The target is a calmodulin-dependent protein kinase from Gigaspora margarita.

Target sequence: MSEDDLRRDCNNQLTKQSDMNISLSDNVAKITAFNQIDLNNSDRIFWFGYCYEHGIDVEKDEHKAFDYYQQSANMNNSEGMYQVGHCYYLGIGVKMDKYKAFEYYQKSANEGNSNGIYKTAICYYFKIGVKEDYKKYKYWIEK

Starting nanobody, numbered sequentially along the chain: QVQLQESGGGLVQPGGSLRLSCAASGTIYRFFDKGWYRQAPGKERELVASIFSSGFTFYAESVEGRFTISRDNVKNTLYLQMNSLKPEDTAMYYCRDFEFDSWGQGTQVTVSS

Modelled complex:
């Protein structure tokens, strides 16, 4: 894998710019079911964050997205941990903070999340929120 | 970038089954967080199902119990198994990669023409 490929993946900026014009016109029943979520289910909490980030069945709201991702992460959900890291990396619903981005990517990686594992490796390679460490990069990229 | 190509659509009778495929190519990061959307004539595109790197899946209420999303990380392919098809499932079906915000060109599913 070339350095340019790694940088492109690490930045991931082309995938966060827009959703298609996905309408909420027939979504009243889904919004109602959404509002009746089981808050003890971290997967559902993660999913609601995702819907608000991408405007799926709801109007896009990055602050709500971050809040739901953080709740899910606090329940040790690895998808929530990964997305909190991503929010800190890109400034989604929260002020950019590459150190917190790395912290949450690493938490996600420690829970076995494949995206978290990859991003943790990339952080060590490109010195994102952590000191460059090629040995740790190799450890994580090979997992 | 991630490039996505859907296949497997076609004409099917009500109650029938189809399996859609979405082949992904590009960067190695392209294998996670994907979904299937559909757009019926005169309607907006809607999420049908999604799958995440943890294996977590979500289904729209209208298809839950009938459709199954899955993936093959070796083949870099996303699947949608569609059972008990209804005329209301008639739509153009699209694969989306959420990480790269990439879409395929779509594959048409027609139930009882």
């Amino acid at each position: 894998m070339s350095e340019d490929d790694l940088r492109r993946d690490c930045n991931n900026q082309l995938t966060k710019q827009s959703d298609m014009n996905i309408s909420l016109s027939d979504n009243v029943a889904k919004i109602t079911a959404f509002n009746q979520i089981d808050l003890n289910n971290s997967d559902r909490i993660f999913w609601f964050g995702y819907c608000y980030e991408h405007g799926i069945d709801v109007e896009k709201d990055e602050h709500k997205a971050f809040d739901y991702y953080q709740q899910s992460a606090n329940m040790n959900n690895s998808e929530g941990m990964y997305q909190v890291g991503h929010c800190y990396y890109l400034g989604i619903g929260v002020k950019m903070d590459k150190y917190k981005a790395f912290e949450y990517y690493q938490k996600s990686a420690n829970e076995g999340n494949s995206n978290g594992i990859y991003k943790t490796a990339i952080c060590y390679y490109f010195k994102i929120g952590v000191k460059e460490d090629y040995k740790k990069y190799k450890y994580w990229i090979e997992k | 970038q991630v490039q996505l190509q859907e296949s497997g659509g076609g004409l099917v009778q009500p109650g029938g089954s189809l399996r859609l495929s979405c082949a992904a190519s590009g960067t190695i990061y392209r294998f996670f967080d994907k979904g299937w959307y559909r757009q019926a004539p005169g309607k907006e595109r809607e999420l049908v199902a999604s799958i995440f790197s943890s294996g977590f899946t979500f289904y729209a209420e209208s298809v839950e119990g009938r459709f199954t999303i899955s993936r093959d990380n070796v083949k870099n392919t996303l699947y949608l198994q569609m059972n008990s098809l209804k005329p209301e499932d008639t739509a153009m079906y699209y694969c989306r990669d959420f990480e790269f915000d990439s879409w395929g060109q779509g594959t048409q599913v027609t139930v009882s023409s």

All structures and effects on binding described here come from computation, not experiment.

## Step 1: T27H

T27H replaces a threonine in the binder's CDR1 with histidine. The starting design has no reliable placement on the target, so T27 has no assignable contacts. The mutation is predicted to make little difference to binding. The variant cannot be placed either, and the starting sequence remains the working design.

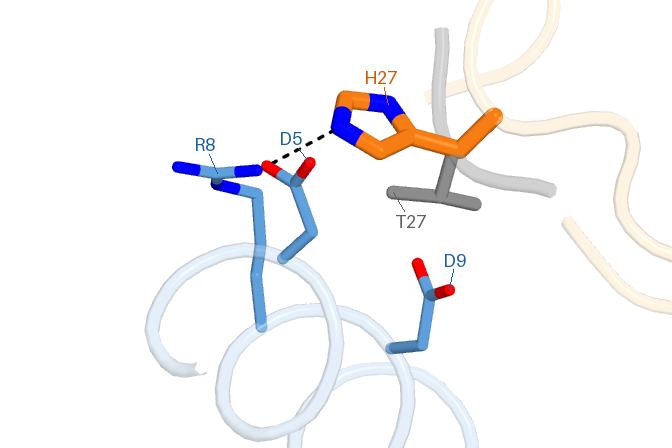
T27H is shown with target D5, R8 and D9, with the old side chain gray, the new one orange and target residues blue. In every panel, a dashed line is a polar contact in that particular model; the text counts only contacts that most of the models share.

## Step 2: F58G

F58G removes an aromatic side chain from CDR2, again with no contacts to go on. Taken on its own, it appears to favor predicted binding strongly. The binder now adopts a defined pose in which G58 just grazes target W47, suggesting that the ring was obstructing the approach. F58G enters the working design.

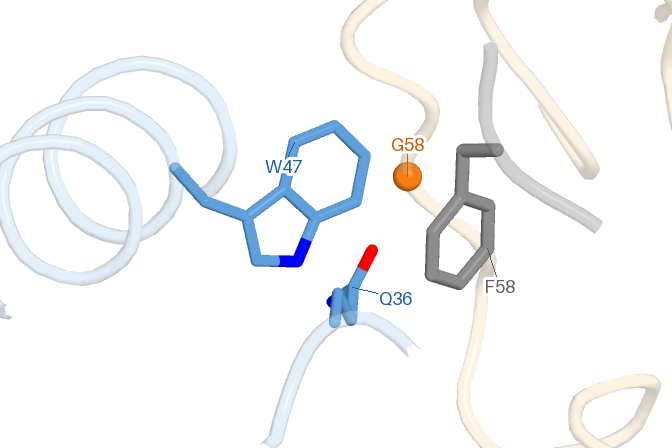
F58G is shown with target Q36 and W47.

## Step 3: F52N

F52N puts a small amide in place of a CDR2 ring that rests against target F46, W47, Y50 and E79. It would seem that this leaves predicted affinity much lower. The pose becomes uncertain, probably because asparagine cannot cover this largely aromatic patch. F52 stays.

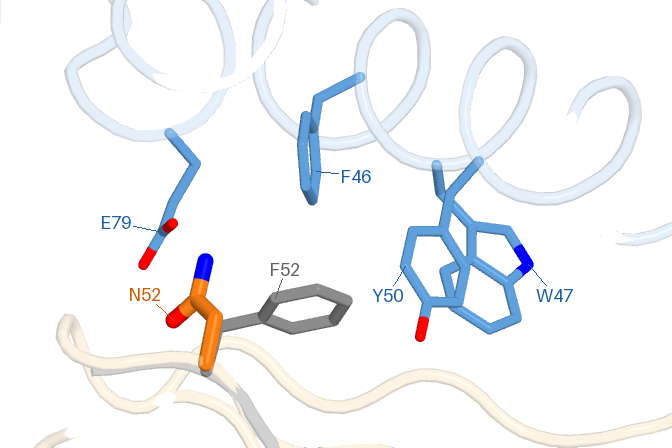
F52N is overlaid on the earlier pose, with target F46, W47, Y50 and E79.

## Step 4: F56R and F98Y

F56R puts a positive charge where a CDR2 ring meets target D43, F46 and W47. F98Y adds a hydroxyl to a CDR3 ring that brushes target Y50 and H54. With both in place, binding is expected to fall sharply relative to the working design. No dependable pose emerges, and neither mutation is kept. Lost aromatic packing at position 56 is plausible, but the two effects cannot be separated.

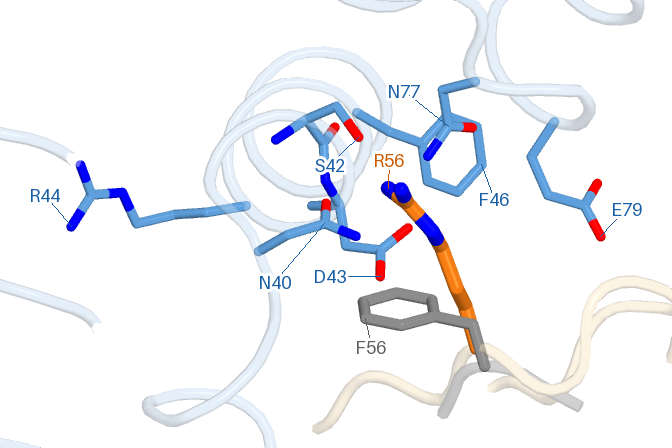
F56R is overlaid on the earlier pose, with target residues including D43, R44, F46 and E79.

## Step 5: D33N and T57S

D33N neutralizes a CDR1 aspartate that hydrogen-bonds to target N115 but lies near the like charge of target E79. T57S trims a CDR2 residue with no persistent target contact. The pair is predicted to improve binding, and both join the working design.

N33 hydrogen-bonds to both E79 and N115, and the binder's framework residue L47 gains contact with target H54. Turning repulsion into a hydrogen bond is an attractive explanation, although neither mutation is tested alone.

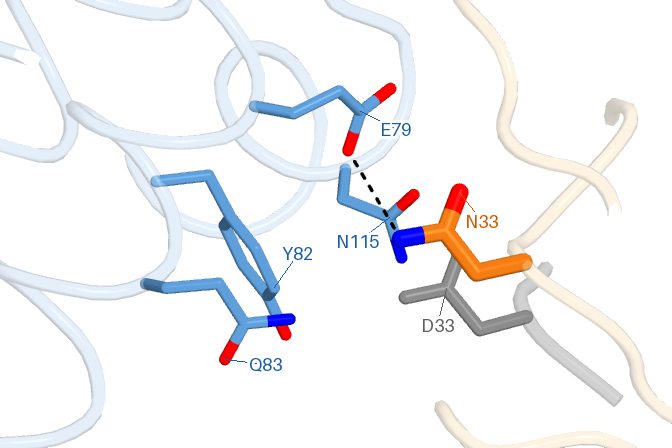
D33N is shown with target E79, Y82, Q83 and N115.

## Step 6: G58F and E99D

G58F restores the ring where glycine skims target W47. E99D shortens a CDR3 glutamate that lies against target Y118 and forms a salt bridge with target K119. Taken together, they appear to disfavor predicted binding strongly. The binder loses its defined placement, and both are discarded. Step 2 makes the returning ring a likely cause, while the effect of E99D remains unknown.

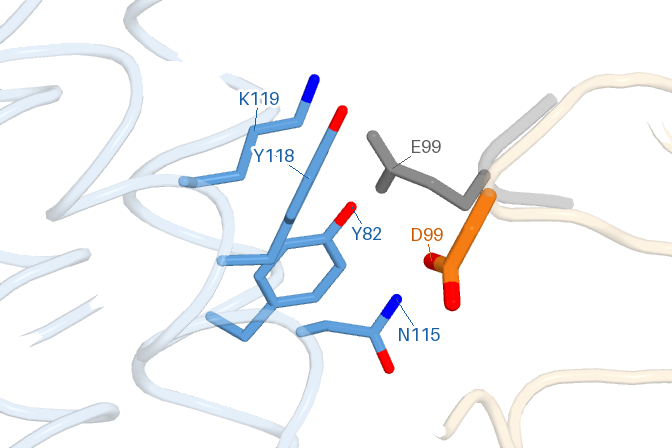
E99D is overlaid on the earlier pose, with target Y82, N115, Y118 and K119.

## Step 7: G58S

G58S adds a small polar side chain at the binder's glancing contact with target W47. It would seem to leave modelled affinity far lower.

S58 presses against W47 and the pose shifts. Binder S53 gains a hydrogen bond to the backbone of target S114, and binder E99 bonds to target Y82 and N115. However, binder L47 comes away from target Y50, H54 and I56. The new bonds apparently do not repay the lost packing, so G58 stays.

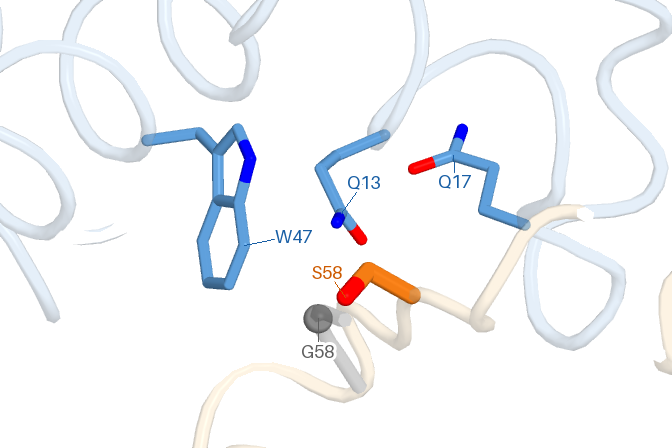
G58S is shown with target Q13, Q17 and W47.

## Step 8: Y29R and F52L

Y29R changes a CDR1 tyrosine that has no stable target contact at this stage. F52L substitutes leucine for the ring lying on target F46, W47, Y50 and E79. For this variant, binding is expected to drop well below that of the working design. Its placement is unresolved, and neither mutation is retained. Leucine may lack the broad, flat face that suits this patch, though Y29R could also contribute.

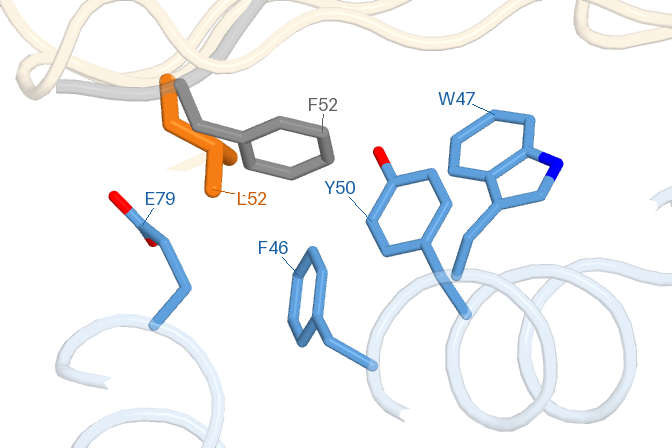
F52L is overlaid on the earlier pose, with target F46, W47, Y50 and E79.

## Step 9: F56N

F56N exchanges the CDR2 ring contacting target D43, F46 and W47 for an amide. It is predicted to impair binding severely. No reliable pose remains, which suggests that the ring's nonpolar surface helps hold the binder in place. The working design keeps F56.

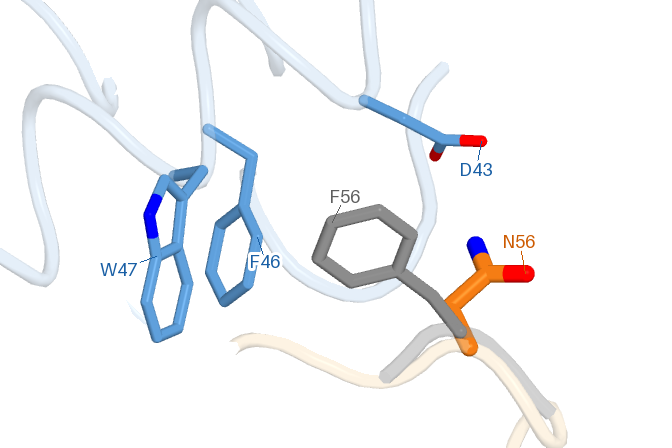
F56N is overlaid on the earlier pose, with target D43, F46 and W47.

## Step 10: E99V

E99V puts a branched, nonpolar residue in place of the CDR3 glutamate that touches target Y118 and pairs with target K119. On its own, it appears to favor predicted binding, and it is carried forward.

V99 sits against target N115 and Y118. Binder F32 gains contact with target S114, while binder S53 and the backbone of binder N33 gain hydrogen bonds to N115. A closer fit around N115 seems to outweigh the lost salt bridge.

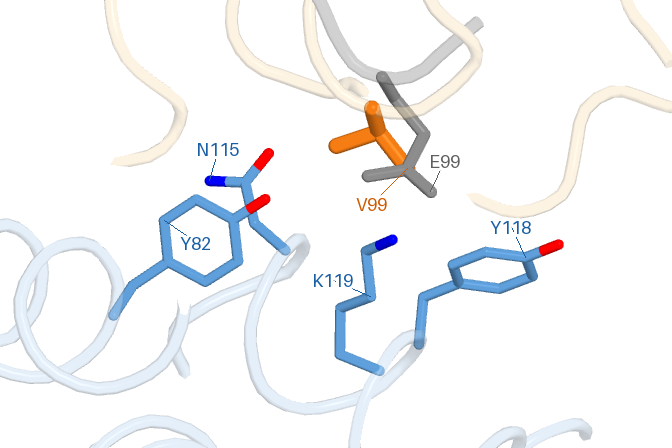
E99V is shown with target Y82, N115, Y118 and K119.

## Step 11: F52L and G58I

F52L reduces the side chain facing target F46, W47, Y50 and E79, while G58I adds bulk where glycine lightly meets W47. The pair would seem to leave predicted affinity much lower.

L52 retains only F46 and E79, and I58 now covers target W47, Y50 and I56. The pose shifts: binder S53 loses its hydrogen bonds to target E79 and N113, and binder F56 leaves target D43. Covering the aromatic patch from another position apparently cannot replace the original arrangement. Both mutations are dropped.

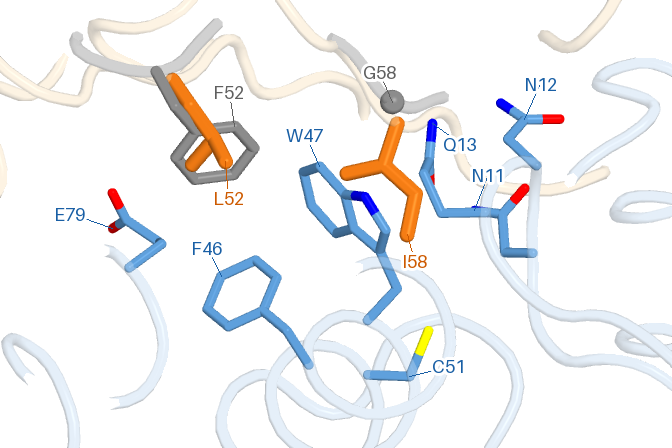
F52L and G58I are shown with target residues including Q13, F46, W47 and E79.

## Step 12: F52P

F52P introduces proline at the CDR2 position touching target F46, W47, Y50 and E79. With this change, binding is expected to decrease greatly. The binder has no clear placement, perhaps because proline both removes the aromatic surface and constrains the backbone. F52 is retained.

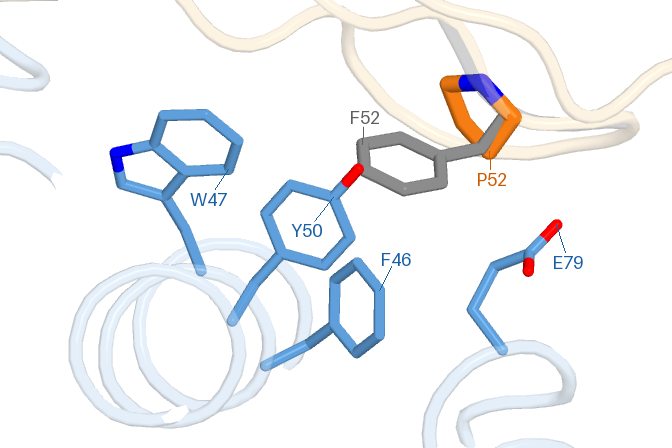
F52P is overlaid on the earlier pose, with target F46, W47, Y50 and E79.

## Step 13: F56Y

F56Y adds a hydroxyl to a ring that, in the working design, now rests on target D43 and W47. It is predicted to weaken binding greatly and is set aside. Without a trustworthy pose, contacts cannot explain the result. One possibility is that the site accommodates polar groups poorly, which would also fit the asparagine and arginine variants.

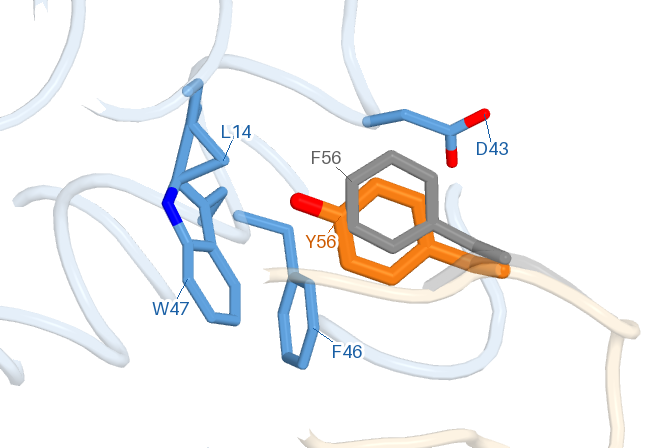
F56Y is overlaid on the earlier pose, with target L14, D43, F46 and W47.

## Step 14: G58S with V99 present

G58S again replaces the glycine beside target W47, this time in a binder carrying V99. Taken on its own, it appears to disfavor modelled binding strongly.

S58 contacts target Q13 and W47, and the backbone of binder F31 gains a hydrogen bond to target S114. As in step 7, the pose shifts and binder L47 loses target Y50, H54 and I56. Even serine seems large enough to displace the binder, so glycine remains.

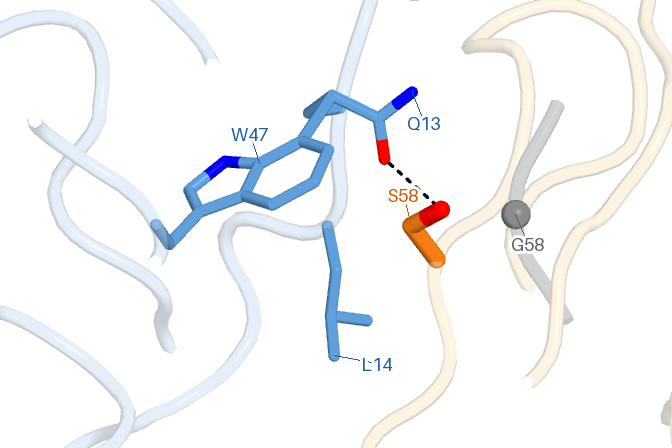
G58S is shown with target Q13, L14 and W47.

## Step 15: G58L and F98S

G58L enlarges the residue grazing target W47, and F98S removes a CDR3 ring now seated against target Y50 and H54. It would seem that they leave predicted affinity far lower. No settled pose is found, and neither is adopted. Crowding at position 58 would fit the earlier steps, but loss of the F98 ring may also matter.

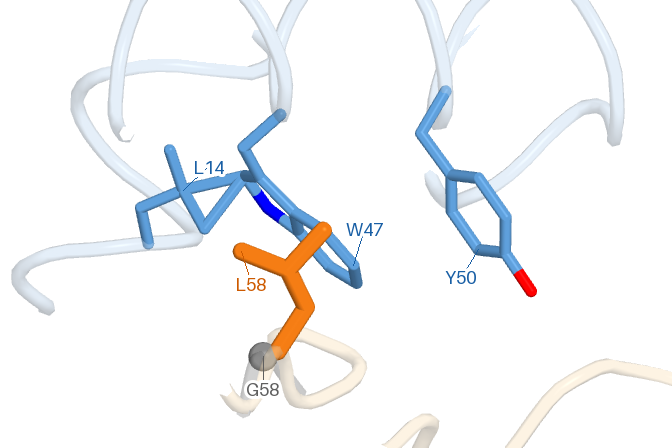
G58L is overlaid on the earlier pose, with target L14, W47 and Y50.

## The resulting design

The best design carries D33N, T57S, F58G and E99V, and is predicted to bind far better than the starting nanobody.

Final sequence: QVQLQESGGGLVQPGGSLRLSCAASGTIYRFFNKGWYRQAPGKERELVASIFSSGFSGYAESVEGRFTISRDNVKNTLYLQMNSLKPEDTAMYYCRDFVFDSWGQGTQVTVSS

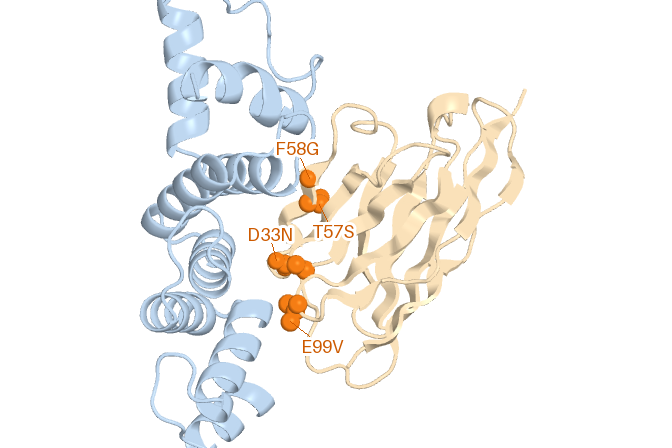
The final complex shows the target in pale blue and the binder in pale orange, with side chains that differ from the start as orange spheres.

The predictions favor a binder that covers the target's aromatic surface with nonpolar side chains. Binder F52 lies across target F46, W47 and Y50, and binder F56 meets target D43 and W47. Phenylalanine is preferred over every alternative tried at both positions. Binder L47 and F98 extend the cover over target Y50 and H54, and glycine at position 58 appears to let this whole face settle.

Around target E79 and N115, the predictions favor neutral hydrogen-bonding partners, supplied by binder N33 and S53, with the backbone of binder S54 also bonding to E79. At position 99 they prefer valine to glutamate, where it joins binder Y29, F32 and F100 around target Y118.

They argue against adding a side chain at position 58, replacing F52 or F56 and, more tentatively, placing a negative charge near target E79. Extra hydrogen bonds are not expected to help when they come at the cost of the binder's L47 packing.